# Antibody Fv mutations against an Eggerthia catenaformis leucine-rich repeat protein

The starting design is an antibody Fv modelled against loops of a leucine-rich repeat domain-containing protein from Eggerthia catenaformis, possibly a single domain of it. All structures and outcomes here are computed: plausible predictions, but untested by experiment.

Target: MGTKAFTGESTIIGLRLADTITTVEENSFAENKNLKIFIAGKGLSELKNYSLYHSLELKEIYLNKDLRKIGAQSFVWCSSLEKVVIPGKTTDVHTAAFYNCSDMVNVYGVKGSSAEKAANYNKIPFREL

Starting design: VH: QVQLVQSGAEVKKPGASVKVSCKASGYTFTDSFISWVRQAPGQGLEWMGWINTSGGATSYNQKLQGRVTMTTDTSTSTAYMELRSLRSDDTAVYYCARGEGYDDTRLLYWGQGTLVTVSS VL: DIVMTQSPDSLAVSLGERATINCKSSQSLYRRTRGRNYLTWYQQKPGQPPKLLIYWASTRASGVPDRFSGSGSGTDFTLTISSLQAEDVAVYYCQSDYEPPLTFGQGTKLEIK

Predicted complex (target, then binder):
Amino acid sequence: MGTKAFTGESTIIGLRLADTITTVEENSFAENKNLKIFIAGKGLSELKNYSLYHSLELKEIYLNKDLRKIGAQSFVWCSSLEKVVIPGKTTDVHTAAFYNCSDMVNVYGVKGSSAEKAANYNKIPFREL
Amino acid sequence: QVQLVQSGAEVKKPGASVKVSCKASGYTFTDSFISWVRQAPGQGLEWMGWINTSGGATSYNQKLQGRVTMTTDTSTSTAYMELRSLRSDDTAVYYCARGEGYDDTRLLYWGQGTLVTVSS
Amino acid sequence: DIVMTQSPDSLAVSLGERATINCKSSQSLYRRTRGRNYLTWYQQKPGQPPKLLIYWASTRASGVPDRFSGSGSGTDFTLTISSLQAEDVAVYYCQSDYEPPLTFGQGTKLEIK
Repeated sequence: MGTKAFTGESTIIGLRLADTITTVEENSFAENKNLKIFIAGKGLSELKNYSLYHSLELKEIYLNKDLRKIGAQSFVWCSSLEKVVIPGKTTDVHTAAFYNCSDMVNVYGVKGSSAEKAANYNKIPFREL
Repeated sequence: QVQLVQSGAEVKKPGASVKVSCKASGYTFTDSFISWVRQAPGQGLEWMGWINTSGGATSYNQKLQGRVTMTTDTSTSTAYMELRSLRSDDTAVYYCARGEGYDDTRLLYWGQGTLVTVSS
Repeated sequence: DIVMTQSPDSLAVSLGERATINCKSSQSLYRRTRGRNYLTWYQQKPGQPPKLLIYWASTRASGVPDRFSGSGSGTDFTLTISSLQAEDVAVYYCQSDYEPPLTFGQGTKLEIK
């Protein structure tokens, strides 16, 4: 998976998945050393376990409202992660999704959702969208 | 009880490859990481990498990246480590080891070790 | 990569006396969100694979005698054997399990004086 600039600026390294992609498989971004911003396409239904595993530069993740599932340790060892936006009220977020993630991360989501429960379980600040 | 049984000793020439197996029993194979650790004669322990047995995610020691491949065969509950382009300084005992579950980075259970000798 | 440095490289201690082994990491092994230090101690006797003694800096593994204890936090850690027994002759290793690579210290050889 390569990196993309969303603004045409060489200093912004981001990726928006094509709307036809439904699943981010385990270890899909292992070679992803320069990616700082990840944006789900409209068709994304599942982040599998370890899907964004060890993405050292990744700072911000924007997911879609129809995302069904975020697997265990999807963000493990994302050492720079600051922001994960989970707008789906019914997205099933595994309680271990944020295990050994950055101590800087904040989760943005819907009050009462699985995202809020997972954030609280992991002592991660939760902010209502 | 958890057991990790490794394949037997190997003698190889420089430039060859070696593939060491690690057969697991006494637990559900697909719920752990398998680490590989080597120890040259008279030297300390060196972590080589690991593989997640459920989805095959790997992380390799950068010093060995490009020469090492770790795989699993869930039908036989066996993990494999292949080291290519062998050099004389790859002579070592090679261990497999694991923790209690896929979120456990401790090396709680160890195989008996496999001596690989690389000599011209 | 996290570098793990042990001291001393070797020591000799009389039976029944206290042995102390130090381990220092190049960065903190503490995770605020888990409330744990990701530091593990192993014992290796001649001709045997390593055996896990202590994890999370201070928690003894099942079956490890009470004379073994771990302490420390952040970057500085200590393994203590309160009353050395003959069976404790081994090489001891610390290891970071904070994040890959899961690096080991160089080892400390413990002998009977």

H: and L: mark the antibody's heavy and light chains, each numbered sequentially. Residues without a prefix belong to the target.

On the heavy side, H:Phe33 rests on Tyr50, H:Trp50 meets Tyr53 and Trp77, and CDR-H3 reaches Tyr50 and Tyr99. CDR-L1 runs along the stretch from Tyr99 to Asp103, while CDR-L3 lies against Trp77. Each trial mutates the incumbent, the best design so far, and is compared with it.

## Trial 1: H:T105S

H:T105S lowers predicted affinity. H:Thr105 in CDR-H3 only grazes Trp77, and serine removes its methyl group. The variant cannot be placed reliably, which so light a contact does not explain.

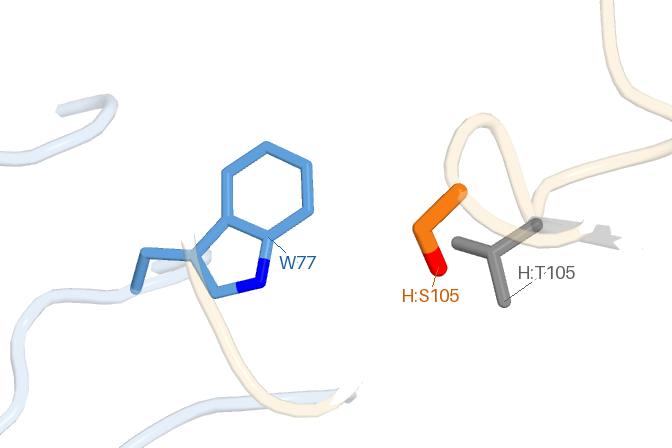
H:T105S beside Trp77, with the old side chain gray, the new one orange and target residues blue. Dashes in these pictures mark polar contacts in a single prediction; a bond that most other predictions lack is treated as absent in the text.

## Trial 2: H:A57K + L:R34I

H:A57K + L:R34I comes out far behind in the prediction. H:Ala57 in CDR-H2 brushes Asn27, and L:Arg34 in CDR-L1 leans on Tyr99. A long lysine or a branched isoleucine may fit poorly, but there is no dependable pose to check.

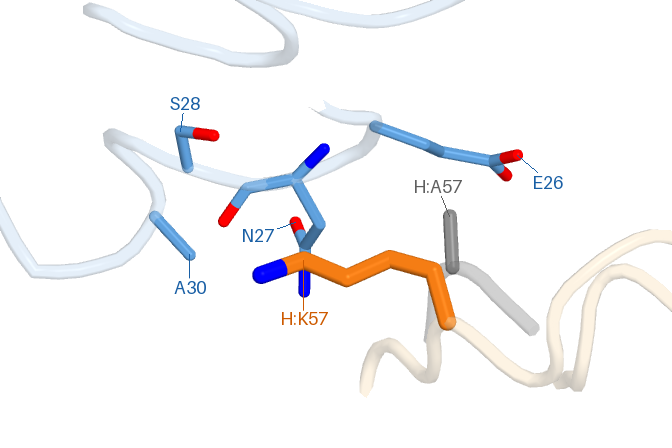
H:A57K near Glu26, Asn27, Ser28 and Ala30, with the variant overlaid on the earlier pose.

## Trial 3: H:D103E + L:Y38D

With H:D103E + L:Y38D, predicted affinity is lower. H:Asp103 in CDR-H3 contacts Tyr99, and L:Tyr38 in CDR-L1 hydrogen-bonds to Asn100. Lengthening the first and swapping the second's ring for a short acid could each disturb this patch. The variant's position is uncertain.

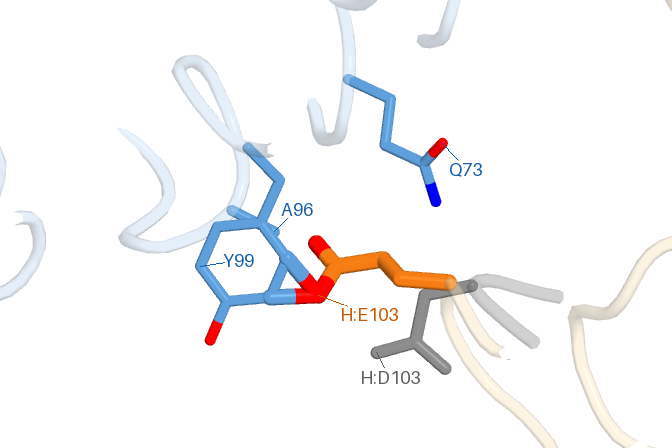
H:D103E with Gln73, Ala96 and Tyr99.

## Trial 4: H:S32Y + H:F33H + H:D104I

Predicted affinity is much higher for H:S32Y + H:F33H + H:D104I, which becomes the incumbent. H:Asp104 has no lasting contact, whereas isoleucine reaches Trp77, plausibly a better partner for a hydrophobic side chain. In CDR-H1, H:His33 keeps phenylalanine's contact with Tyr50, and position 32 stays off the target. H:Asn52 also shifts from Tyr50 to a hydrogen bond with Glu26. The credit belongs to the set.

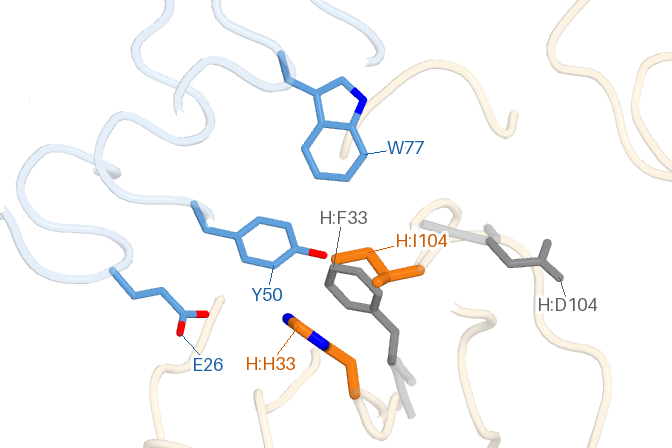
H:F33H and H:D104I with Glu26, Tyr50 and Trp77.

## Trial 5: H:T105S

On this background, H:T105S leaves predicted affinity about unchanged and is not kept. Threonine now rests against Trp77, while serine only skims it. New contacts, including H:Ile104 with Tyr50, may compensate. The cost of this mutation seems to depend on its surroundings.

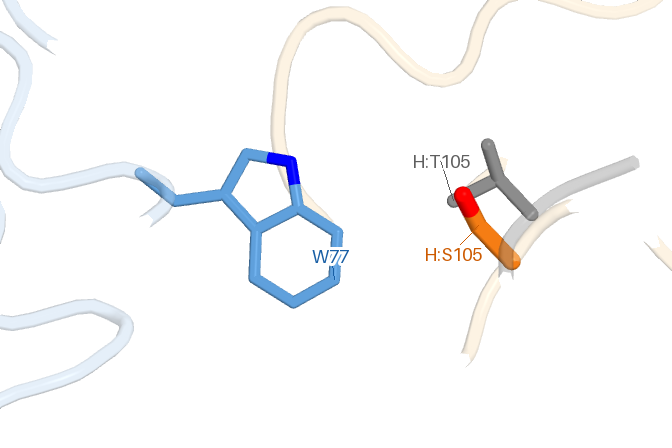
H:T105S next to Trp77.

## Trial 6: L:R31S + L:E99D

L:R31S + L:E99D sharply lowers predicted affinity. L:Arg31 in CDR-L1 hydrogen-bonds to the backbone of Asn100 and Cys101, and L:Glu99 in CDR-L3 lies against Trp77. Both replacements are shorter and may fall short of these partners, though no trustworthy pose emerges.

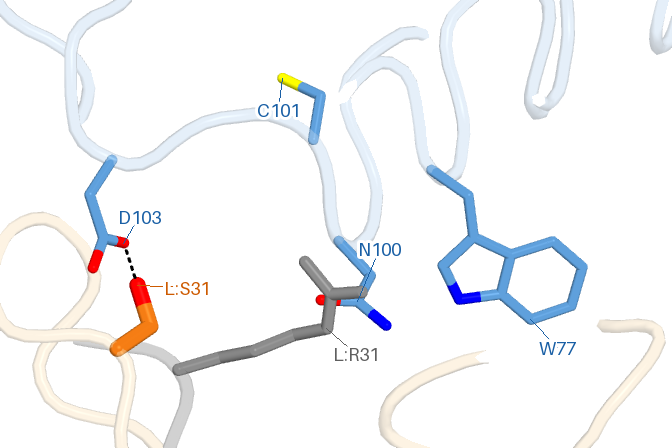
L:R31S with Trp77, Asn100, Cys101 and Asp103.

## Trial 7: H:H33F + H:I104D + H:L108F

H:H33F + H:I104D + H:L108F comes out behind in the prediction. The restored phenylalanine meets Tyr53 instead of Tyr50, and aspartate gives up isoleucine's contact with Trp77. Position 108 in CDR-H3 has no steady contact either way. This supports the value of H:His33 and H:Ile104 together, although the third mutation clouds the comparison.

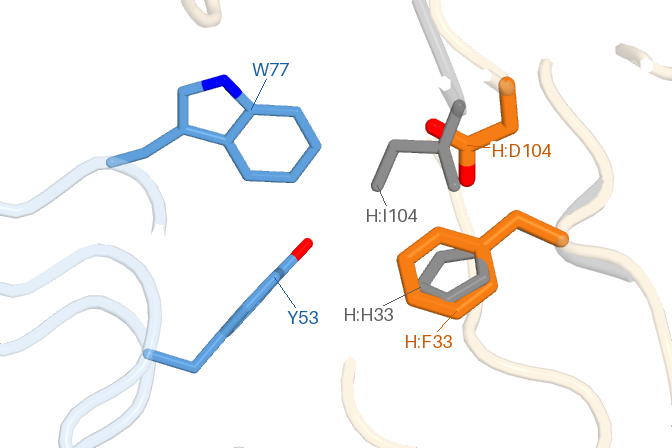
H:H33F and H:I104D with Tyr53 and Trp77, the earlier binder overlaid on the new pose.

## Trial 8: L:R31Y

Predicted affinity is far lower with L:R31Y, and the model finds no reliable placement. A rigid tyrosine probably cannot reproduce the hydrogen bonds from arginine's flexible, charged tip to the Asn100 and Cys101 backbone. As a lone mutation, it shows that this position matters.

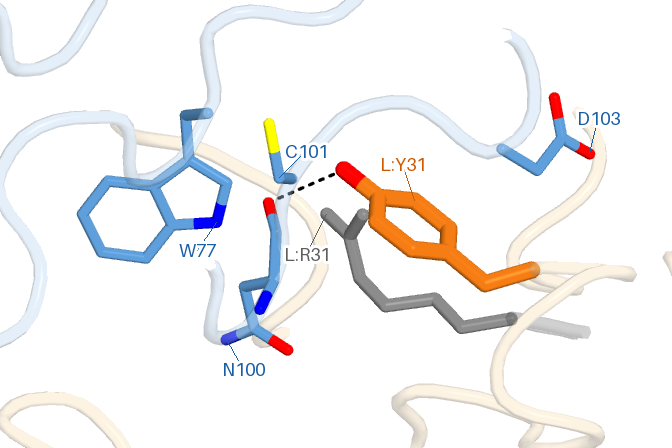
L:R31Y with Trp77, Asn100, Cys101 and Asp103.

## Trial 9: L:R32L + L:P100V

L:R32L + L:P100V falls well behind in the prediction. L:Arg32 in CDR-L1 hydrogen-bonds with the target's Asp103, and L:Pro100 in CDR-L3 sits against His54 and Trp77. Leucine lacks a polar tip, and valine frees a backbone that proline restrains. Either could matter, but the pose is too uncertain to tell.

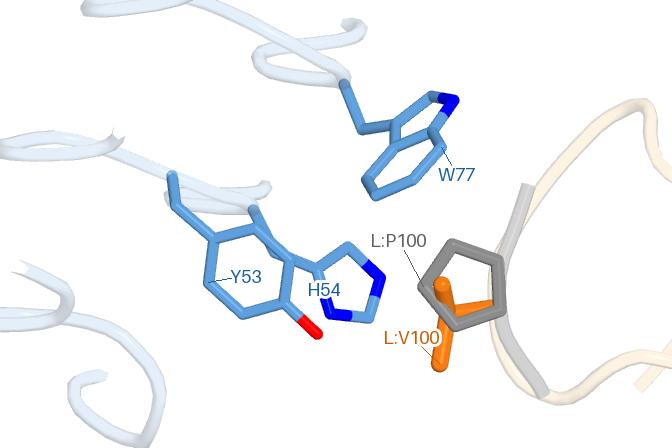
L:P100V near Tyr53, His54 and Trp77, with the variant overlaid on the earlier pose.

## Trial 10: L:R34G + L:R36K

L:R34G + L:R36K comes out far ahead in the prediction and takes over as incumbent. L:Arg34 touches Tyr99 and hydrogen-bonds to Asn122; glycine instead bonds to Asn122 backbone to backbone. Its small size and flexibility may let CDR-L1 settle against this helical residue. Neither arginine nor lysine at position 36 holds a contact, but an indirect contribution remains possible.

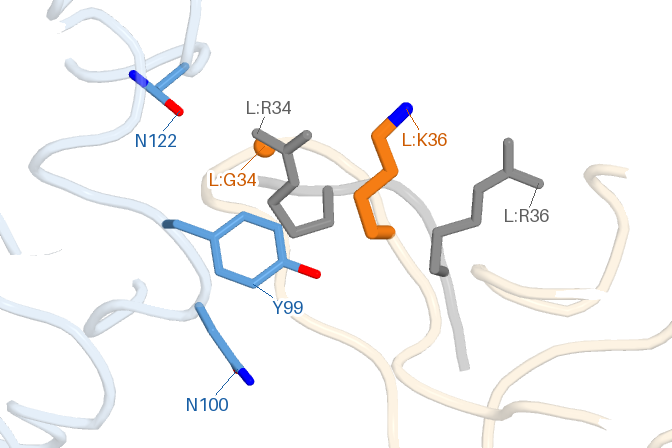
L:R34G and L:R36K with Tyr99, Asn100 and Asn122.

## Trial 11: L:Y38R

L:Y38R gives much lower predicted affinity. Tyrosine lies against Tyr99 and Asn100 and hydrogen-bonds to the Asn100 backbone. Arginine touches both but bonds to Tyr99 instead, while H:Arg106 loses its own bond to Tyr99. The neighboring positive charges may compete, and L:Thr33 also loses its bonds to Ser102 and Asp103.

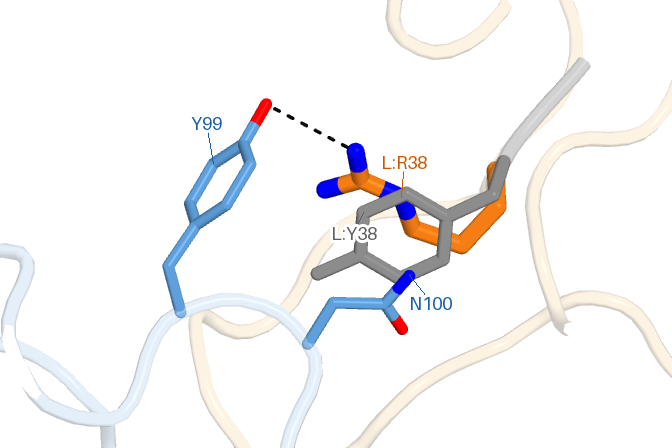
L:Y38R with Tyr99 and Asn100.

## Trial 12: L:T33R + L:G34R

Predicted affinity drops with L:T33R + L:G34R. L:Thr33 nestles against Cys101 and Ile124 and bonds to the Ser102 backbone; arginine extends toward Met104, Val105 and Pro125. L:Arg34 returns to Tyr99, forfeiting glycine's backbone bond with Asn122. A compact CDR-L1 tip seems to suit this surface better than a longer reach.

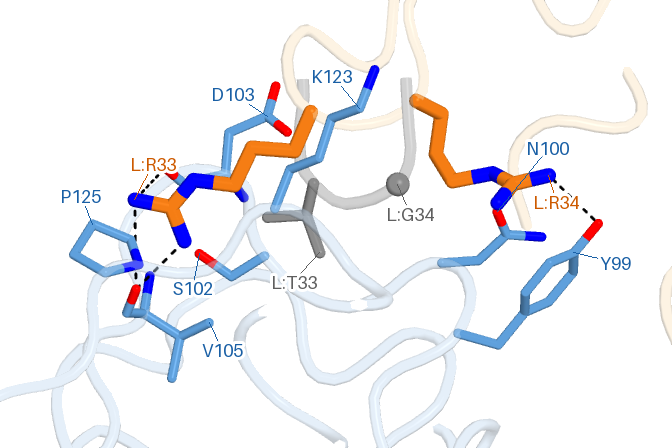
L:T33R and L:G34R with Tyr99, Asn100, Ser102, Asp103, Val105, Lys123 and Pro125.

## Trial 13: H:A57V + H:I104E + L:E99K

The prediction puts H:A57V + H:I104E + L:E99K far behind, with no settled pose. In the incumbent, H:Ala57 fits against Glu26 and Asn27, H:Ile104 touches Tyr50, and L:Glu99 skims Trp77. Added bulk, an acid beside aromatic rings, or the charge reversal could each be responsible.

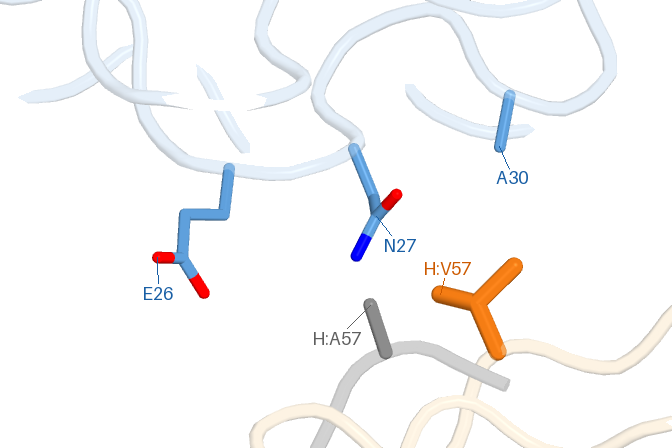
H:A57V with Glu26, Asn27 and Ala30.

## Trial 14: H:T53P

H:T53P raises predicted affinity and becomes the incumbent. Neither threonine nor proline makes steady contact, so proline probably acts by shaping CDR-H2. H:His33 moves its hydrogen bond from Glu26 to Asn27, H:Asn52 gains one to Asn27, and the H:Gly55 backbone bonds to Lys4.

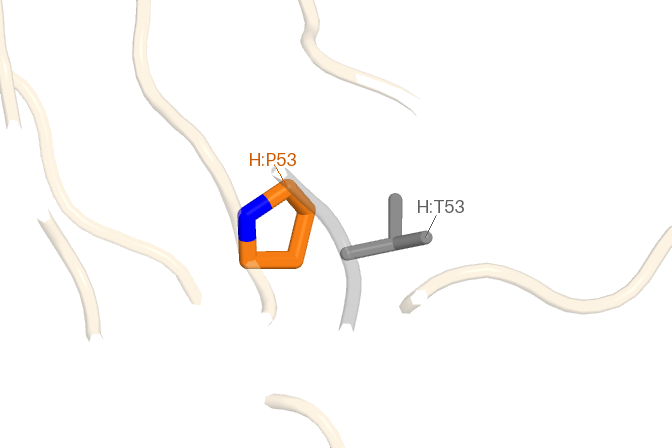
H:T53P, with no target residue close enough to be drawn.

## Trial 15: L:R31I + L:G35S + L:Y38H

L:R31I + L:G35S + L:Y38H trails in the prediction. Isoleucine and histidine both still touch Asn100, but lose the hydrogen bonds that arginine and tyrosine make to it. Serine turns a glancing contact with Lys123 into a hydrogen bond, which apparently does not make up for the losses.

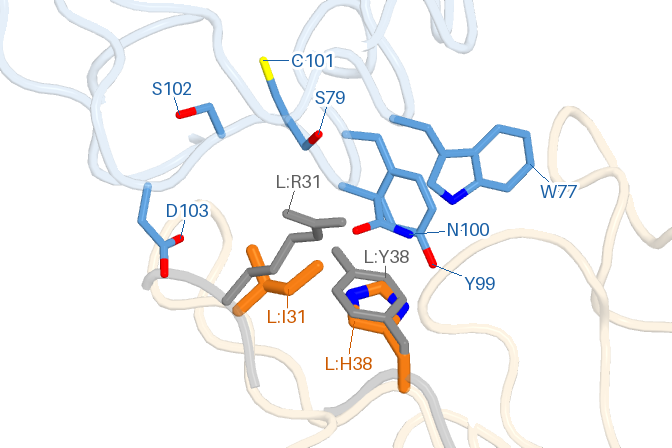
L:R31I and L:Y38H with Trp77, Ser79 and Tyr99 through Asp103.

## Trial 16: H:Y102E + L:Y30W

For H:Y102E + L:Y30W, predicted affinity is far lower. H:Tyr102 in CDR-H3 lies among Asn49, Ala72, Gln73 and His94, whereas glutamate keeps only the backbone bond to Tyr50. Position 30 in CDR-L1 just brushes the target's Asp103 with either ring. The lost tyrosine contacts are the likelier cause, though the mutations are not separated.

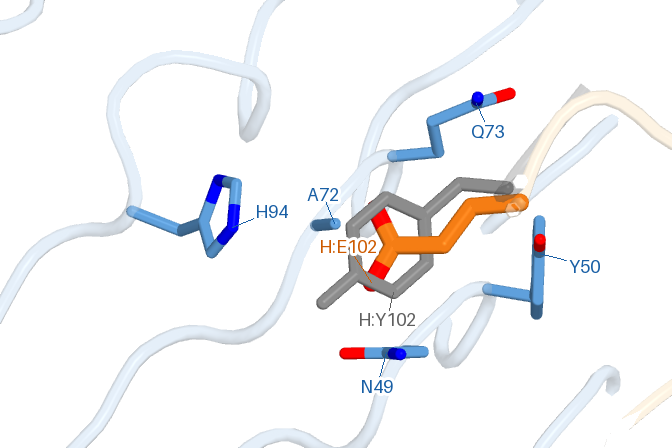
H:Y102E with Asn49, Tyr50, Ala72, Gln73 and His94.

## The final design

The best design comes from trial 14 and carries H:S32Y + H:F33H + H:T53P + H:D104I + L:R34G + L:R36K. Its predicted affinity is far higher than the start's, and its interface is modelled with confidence.

Final design: VH: QVQLVQSGAEVKKPGASVKVSCKASGYTFTDYHISWVRQAPGQGLEWMGWINPSGGATSYNQKLQGRVTMTTDTSTSTAYMELRSLRSDDTAVYYCARGEGYDITRLLYWGQGTLVTVSS VL: DIVMTQSPDSLAVSLGERATINCKSSQSLYRRTGGKNYLTWYQQKPGQPPKLLIYWASTRASGVPDRFSGSGSGTDFTLTISSLQAEDVAVYYCQSDYEPPLTFGQGTKLEIK

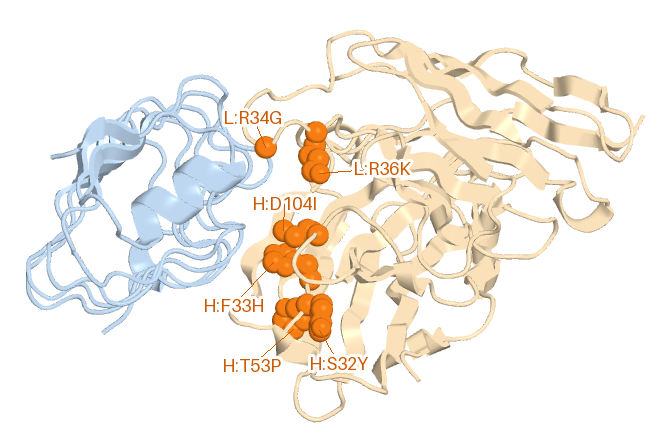
The final complex, with the target pale blue, the binder pale orange and side chains that differ from the start as orange spheres.

## What this target wants

The predictions favor hydrophobic and aromatic cover for Tyr50, Tyr53 and Trp77, supplied by H:Trp50, H:Ile104 and L:Pro100, along with a broad ring at H:Tyr102 near Ala72 and His94. Around Glu26 and Asn27, they favor the hydrogen-bonding H:His33 and H:Asn52, with H:Pro53 shaping the loop.

The stretch from Tyr99 to Asp103 appears to need well-placed hydrogen bonds, especially from L:Arg31 and L:Tyr38 to Asn100, with L:Arg32 alongside. Small residues at L:Thr33 and L:Gly34 suit the approach to Asn122 and Ile124.

The clearest mutations to avoid, each tested alone, are L:R31Y and L:Y38R. On evidence from combined mutations only, the predictions also disfavor acids at H:102 and H:104, larger side chains at H:57, and arginines at L:33 and L:34.